# Mutating a minibinder against an ESAT-6-like protein

The target is an ESAT-6-like protein from Carnobacterium maltaromaticum.

Target sequence: MAKIEILGESLEQASKGADDLKNSVKTSLDLTKKLKNYVGGAKWSGETRDAFEAYLDIIVQYHEDLYAATKLQTTAFNHLKENIAAFDSQPEAAKVRSL

Starting binder: FNAFKIIVKMLKELTKFLKEEKKELEDDDDDEEGEEIDELIKMLEKQVKETIKQANKQEAAME

Folding the sequences together gives this model.
Amino acid sequence: MAKIEILGESLEQASKGADDLKNSVKTSLDLTKKLKNYVGGAKWSGETRDAFEAYLDIIVQYHEDLYAATKLQTTAFNHLKENIAAFDSQPEAAKVRSL
Amino acid sequence: FNAFKIIVKMLKELTKFLKEEKKELEDDDDDEEGEEIDELIKMLEKQVKETIKQANKQEAAME
């Protein structure tokens, strides 16, 4: 198996995993925001509600940070794919250099 | 993949919190708040189930 083919397969598996993670985090974030919106509109009040919403805000923020990280990861993998494609188009230069 | 396990733990704590609150609201005879708490519990339990699925999927991919 060629080195570039092995890197491409590993990168594709990592890229797929990153994309699945991003989609899962986005779904969870959307559900958590729906929960927060529901609490904001609910006929529920008091210190217990305030505590629940405060904790929910922490969970929302955690999801938003995680989603941002998964987006950066997906972008990084896309750039890696482009770099490997560009590198693969210059096999002569790489061969001469390794000699 | 600690991120999904952390999320599961946090969501389970929230679900527990809501179940305790619902118990107190039933004592106060507040049907409308009880219905809204029930919906929140349902949404949380569904989210916990989905998040556990994703955690297991990500762990398998890492192995």

All structures and effects on binding described here are computed predictions, not measurements.

## Step 1: Glu36Ala

Problem: Glu36, in the binder's second helix, lies against target Tyr38, Ala42 and Lys43 and hydrogen-bonds to the Lys43 backbone. What happens to predicted binding with Glu36Ala?

Solution: It improves, and this variant becomes the current lead. Ala36 only grazes those residues and target Trp44, while binder Leu40 gains contact with target Phe52. Partly burying the acid may have cost more than its hydrogen bond repaid.

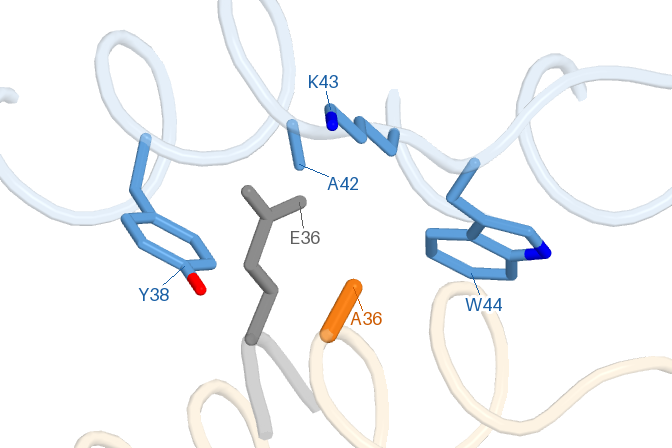
Glu36Ala, with the old side chain gray, the new one orange, and target Tyr38, Ala42, Lys43 and Trp44 blue. Each close-up shows one of several predicted models, with close polar atoms joined by dashes; the text follows the consensus of the predictions, so the two can differ.

## Step 2: Ile37Leu + Leu40Ile + Gln47Met

Problem: In the binder's second helix, Ile37 touches target Trp44, and Leu40 meets target Tyr38, Val39, Trp44 and Phe52. Gln47 touches target Leu31 and hydrogen-bonds to Thr32. True or false: these three mutations would boost predicted affinity.

Solution: False; it stays about level, and the current lead stands. Leu37 and Ile40 keep the old contacts, Ile40 and Met47 reach target Leu35, and the bond to Thr32 gives way to packing. Gains and losses may cancel.

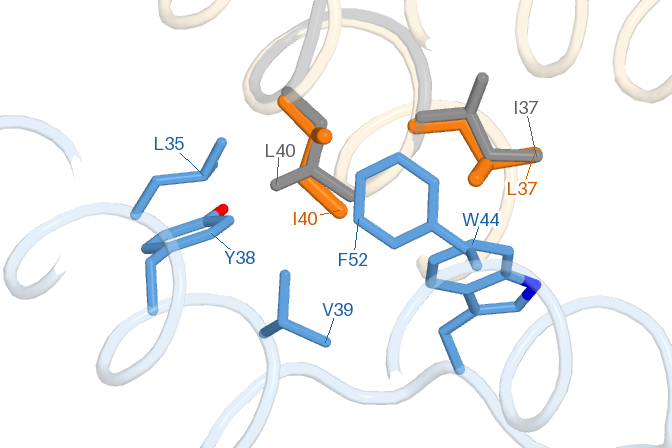
Leu40Ile and Ile37Leu beside target Leu35, Tyr38, Val39, Trp44 and Phe52.

## Step 3: Ala36Asp

Problem: Binder Ala36 skims target Tyr38, Ala42, Lys43 and Trp44. Where does Ala36Asp land relative to the current lead?

Solution: Below it in the predictions, so alanine stays. Asp36 hydrogen-bonds to target Tyr38 and the Lys43 backbone, but binder Leu40 loses target Phe52. That contact is also missing with Glu36, suggesting that an acid here can disturb nearby packing.

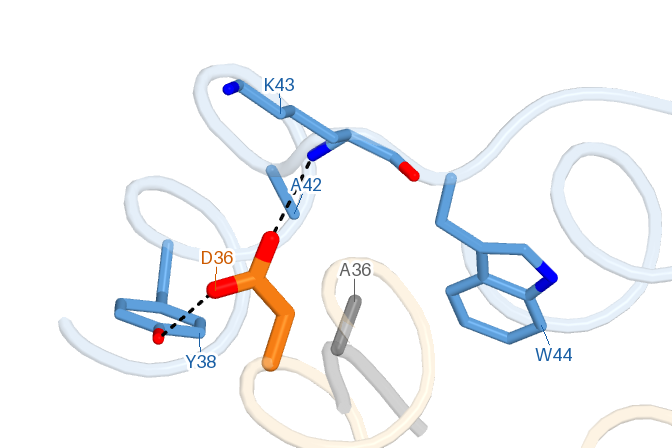
Ala36Asp beside target Tyr38, Ala42, Lys43 and Trp44.

## Step 4: Phe4Trp + Leu18Ser + Leu40Lys

Problem: In the binder's first helix, Phe4 covers target Leu21, Ser24 and Val25, while Leu18 shares target Trp44 and Phe52 with binder Leu40. Is the triple mutant predicted to be better, worse or tied?

Solution: Worse, and it is dropped. No reliable bound arrangement emerges. Placing serine and charged lysine against aromatic rings is a plausible cause, though the bulkier Trp4 could contribute.

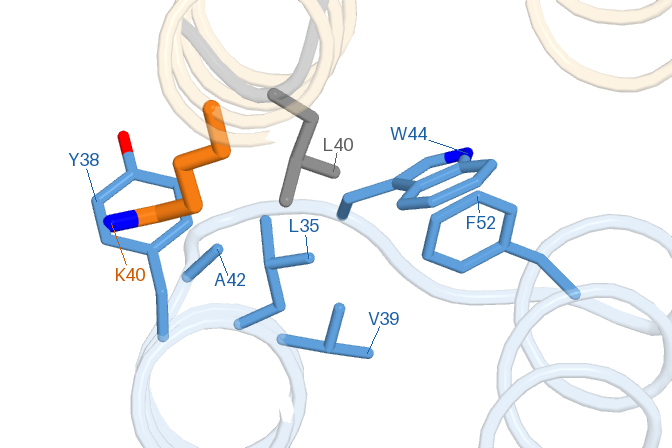
Leu40Lys overlaid on the earlier design's pose, near target Tyr38, Val39, Trp44 and Phe52.

## Step 5: Glu13Lys

Problem: Glu13, in the binder's first helix, brushes target Tyr55. What is the expected affinity change for Glu13Lys?

Solution: A decrease is predicted, so Glu13 stays. The variant's placement is uncertain. Charge reversal may be unfavorable here, but so faint a contact does not explain the result.

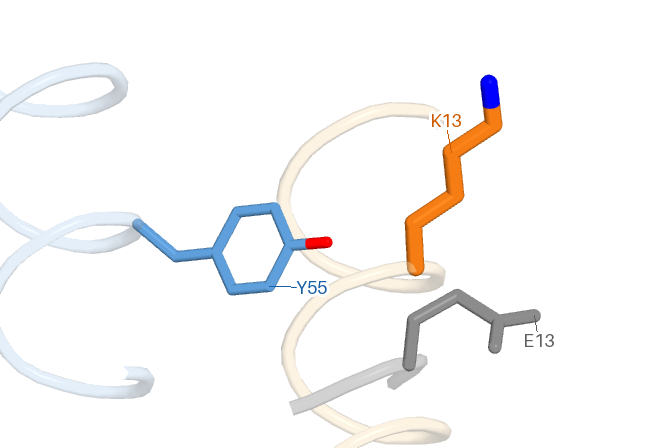
Glu13Lys beside target Tyr55.

## Step 6: Met10Leu + Leu14Glu + Glu33Ile

Problem: In the binder's first helix, Met10 touches target Ile58 and Ile59, and Leu14 nestles among target Phe52, Tyr55, Leu56 and Ile59. In its second, Glu33 meets target Trp44. Should we expect these mutations to boost binding?

Solution: No, expect a decline; none is kept. The binder has no clear position on the target. A charge in Leu14's hydrophobic surroundings is the likeliest problem, although it is not tested alone.

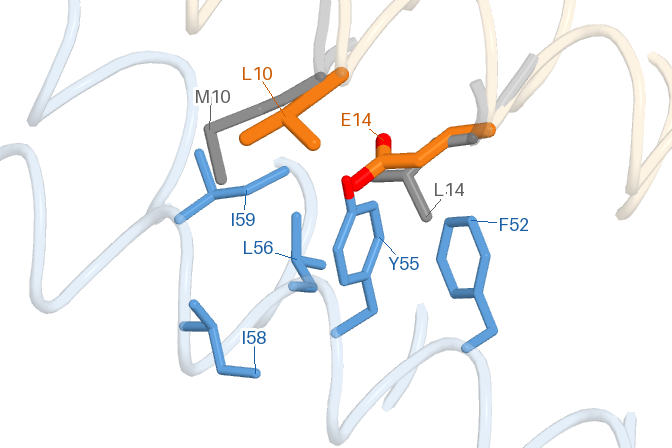
Leu14Glu and Met10Leu overlaid on the earlier design's pose, near target Phe52, Tyr55, Leu56, Ile58 and Ile59.

## Step 7: Glu50Tyr

Problem: Glu50, in the binder's second helix, makes no consistent target contact. What happens to binding when the binder carries Glu50Tyr?

Solution: Predicted binding improves greatly, making this the current lead. Tyr50 rests against target Thr27, Ser28 and Leu31. Its broad ring probably extends the interface over helical surface that glutamate left unused.

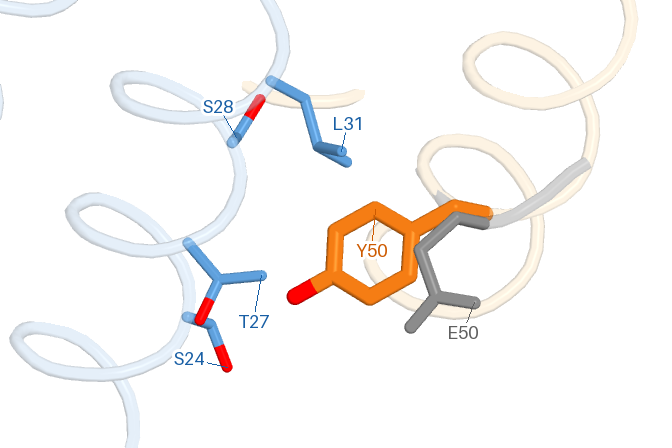
Glu50Tyr beside target Ser24, Thr27, Ser28 and Leu31.

## Step 8: Met43Ala

Problem: Met43, in the binder's second helix, lies along target Lys34, Leu35 and Tyr38. True or false: Met43Ala would boost predicted affinity.

Solution: False; it falls sharply, and Met43 stays. No dependable complex is modelled. Alanine is presumably too short to fill the space that methionine's flexible, nonpolar chain occupies.

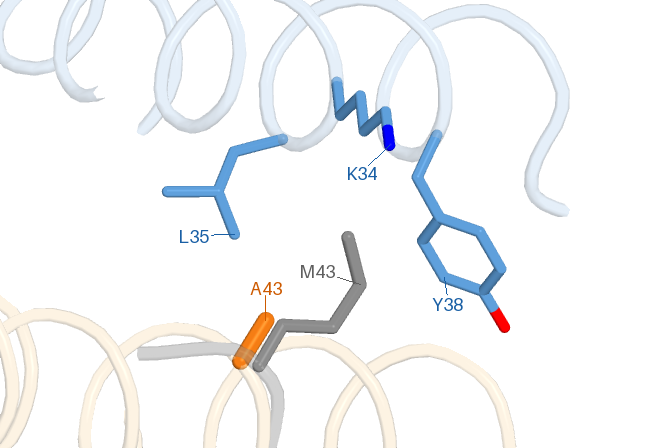
Met43Ala overlaid on the earlier design's pose, near target Lys34, Leu35 and Tyr38.

## Step 9: Phe1Ser + Ile6Thr + Glu32Asp

Problem: The binder's terminal Phe1 grazes target Tyr62, which first-helix Ile6 contacts more fully. Second-helix Glu32 forms a salt bridge with target Lys43. Where does the triple mutant land relative to the current lead?

Solution: It is predicted to land above it, and all three mutations carry forward. Ser1 makes no lasting contact, Thr6 still meets Tyr62, and Asp32 touches Lys43 without the salt bridge. Binder Glu33 gains a hydrogen bond to target Trp44. That bond or less exposed hydrophobic surface may help, but no single mutation can be credited.

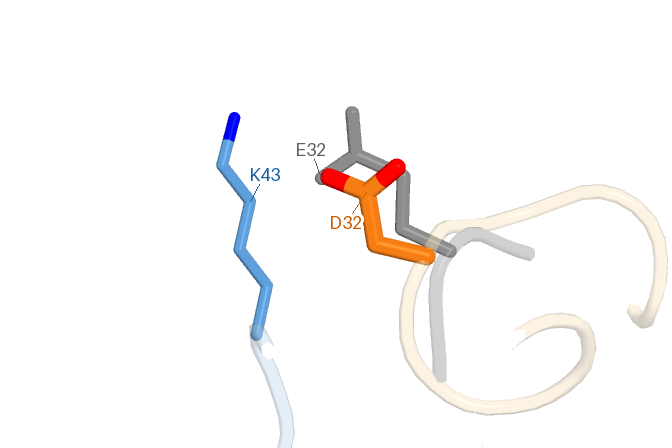
Glu32Asp beside target Lys43.

## Step 10: Ala36Asp + Ile37Leu + Leu40Ile

Problem: Binder Ala36 skims target Tyr38, Ala42 and Trp44, while binder Ile37 and Leu40 both lean on that tryptophan. Is this combination predicted to be better, worse or tied?

Solution: Much worse, and it is discarded. Asp36 again hydrogen-bonds to target Tyr38 and the Lys43 backbone, and Leu37 and Ile40 retain the old contacts. However, binder Phe4, Met10 and Leu14 lose target Leu21, Tyr62 and Ile59, respectively. Together the mutations may shift how the first helix sits.

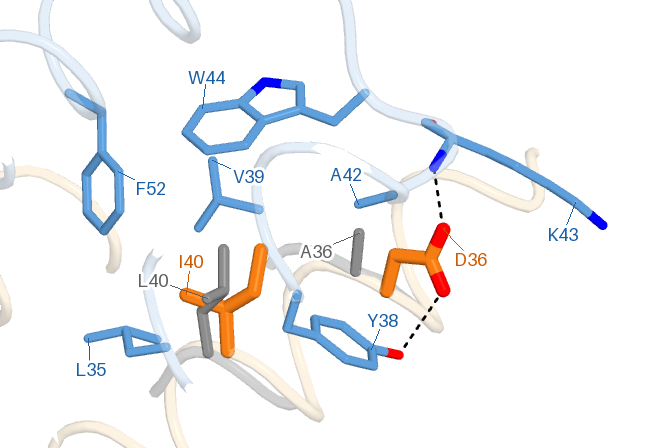
Leu40Ile and Ala36Asp beside target Tyr38, Val39, Ala42, Lys43, Trp44 and Phe52.

## Step 11: Phe4Leu

Problem: Binder Phe4 spans target Leu21, Ser24 and Val25. What is the expected affinity change for Phe4Leu?

Solution: A predicted decrease, so Phe4 remains. Leu4 reaches only Leu21. Binder Gln47 gains a hydrogen bond to target Ser28, but binder Met10, Leu14 and Tyr50 lose target Tyr55, Leu56 and Ser28, respectively. The larger ring probably helps seat this end of the binder.

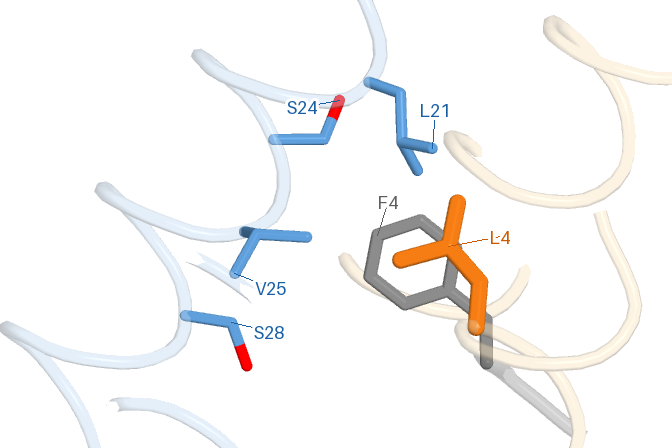
Phe4Leu beside target Leu21, Ser24, Val25 and Ser28.

## Step 12: Leu14Ile + Glu35Trp + Met43Asn

Problem: Binder Leu14 sits among target Phe52, Tyr55, Leu56 and Ile59. On the binder's second helix, Glu35 brushes target Tyr38, and Met43 covers target Lys34, Leu35 and Tyr38. Should we expect these mutations to boost binding?

Solution: No, expect a steep decline; the current lead holds. The variant cannot be placed reliably. Short, polar Asn43 may leave a gap, as alanine seemed to, but isoleucine's different branching or tryptophan's bulk could also matter.

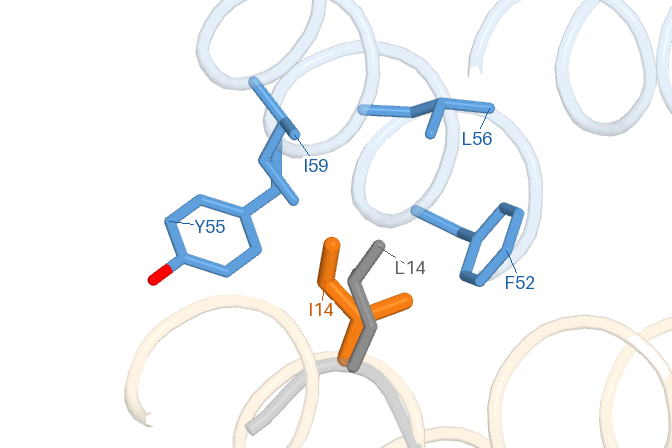
Leu14Ile overlaid on the earlier design's pose, near target Phe52, Tyr55, Leu56 and Ile59.

## Step 13: Ile7Phe + Leu18Phe + Leu40Ile

Problem: Ile7, in the binder's first helix, touches target Tyr62 and His63. Binder Leu18 and Leu40 both meet target Trp44 and Phe52. What happens to binding with all three mutated?

Solution: Predicted binding deteriorates badly, and the mutations are dropped. The new contacts are uncertain. Since Leu40Ile was part of a tie in step 2, crowding by the added rings is a reasonable guess.

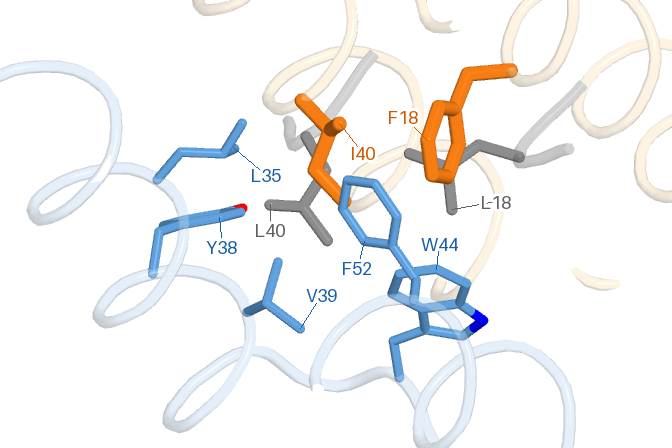
Leu40Ile and Leu18Phe beside target Leu35, Tyr38, Val39, Trp44 and Phe52.

## Step 14: Leu14Tyr

Problem: Binder Leu14 fits between target Phe52, Tyr55, Leu56 and Ile59. True or false: Leu14Tyr would boost predicted affinity.

Solution: False; it drops steeply, so leucine stays. No convincing bound structure appears. Tyrosine is probably too large, and its hydroxyl too polar, for this hydrophobic site.

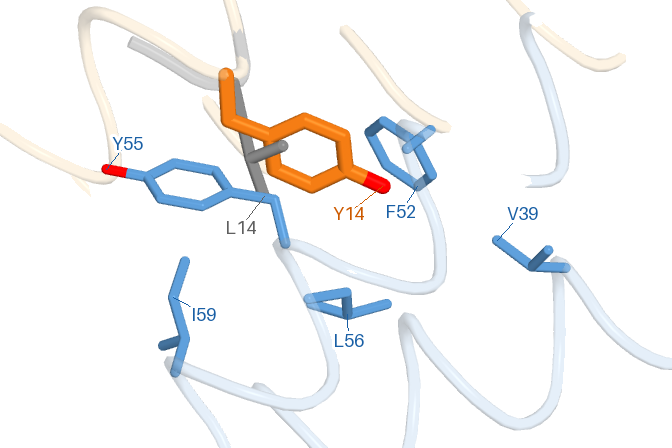
Leu14Tyr overlaid on the earlier design's pose, near target Val39, Phe52, Tyr55, Leu56 and Ile59.

## Step 15: Asp32Gln + Gln47Leu + Gln54Leu

Problem: Along the binder's second helix, Asp32 touches target Lys43, Gln47 hydrogen-bonds to target Thr32 and the Ser28 backbone, and Gln54 hydrogen-bonds to target Ser24. Where does this variant land relative to the current lead?

Solution: Far below it in the predictions, and it is set aside. Gln32 still touches Lys43, Leu47 meets target Leu31 and Thr32, and Leu54 meets Ser24, but those hydrogen bonds vanish. Leucines may leave these polar groups unsatisfied. Yet Gln47Met was tolerated within step 2, so losing Gln54 or the charge near Lys43 may matter more.

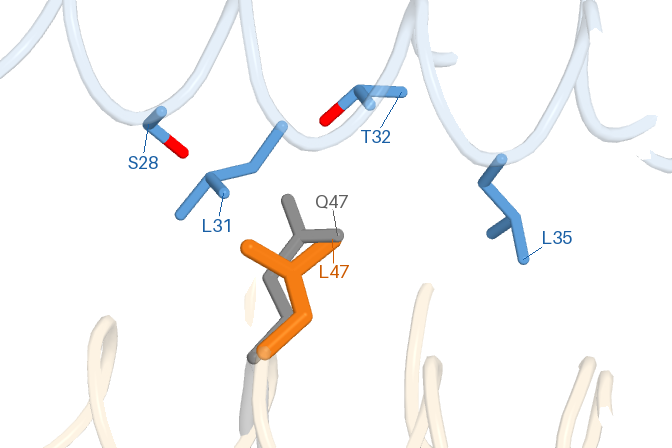
Gln47Leu beside target Ser28, Leu31, Thr32 and Leu35.

## Step 16: Glu13Gln

Problem: In the current lead, Glu13 rests against target Tyr55 and hydrogen-bonds to it. Is Glu13Gln predicted to be better, worse or tied?

Solution: Roughly tied, so Glu13 is retained. Gln13 keeps the hydrogen bond, though not the packing. Negative charge seems dispensable here, even though lysine fared worse in step 5.

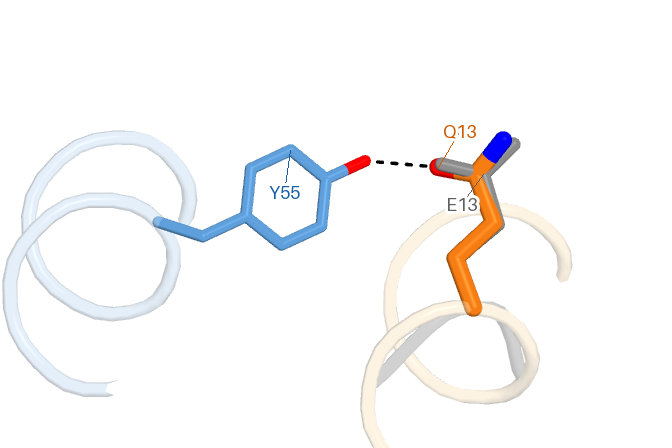
Glu13Gln beside target Tyr55.

## What this target wants from a binder

The best design comes from step 9 and carries Phe1Ser + Ile6Thr + Glu32Asp + Glu36Ala + Glu50Tyr. It is predicted to bind far better than the starting binder, with a confidently modelled interface.

Final binder: SNAFKTIVKMLKELTKFLKEEKKELEDDDDDDEGEAIDELIKMLEKQVKYTIKQANKQEAAME

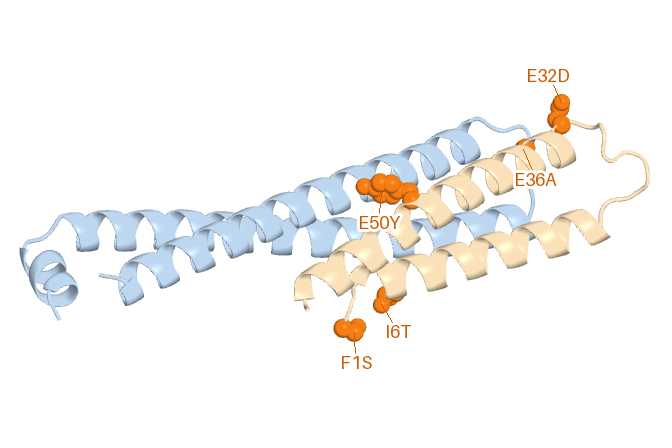
The final complex, with the target pale blue, the binder pale orange and the mutated side chains as orange spheres.

The predictions favor a closely fitted aliphatic core: binder Leu14, Leu18 and Leu40 on the patch around target Trp44 and Phe52, with a long, nonpolar Met43 over target Leu35 and Tyr38. They also favor aromatic rings at binder positions 4 and 50, covering the target helix from Leu21 to Leu31.

Around that core, they favor a small alanine at binder position 36 and accept glutamate or glutamine at 13. The binder's hydrogen-bonding Gln47 and Gln54 seem worth keeping, though neither is tested alone.

On the binder, they disfavor an acid at 36, lysine at 13, tyrosine at 14, leucine at 4 and alanine at 43. The combined mutations also suggest keeping charge and extra bulk out of the core.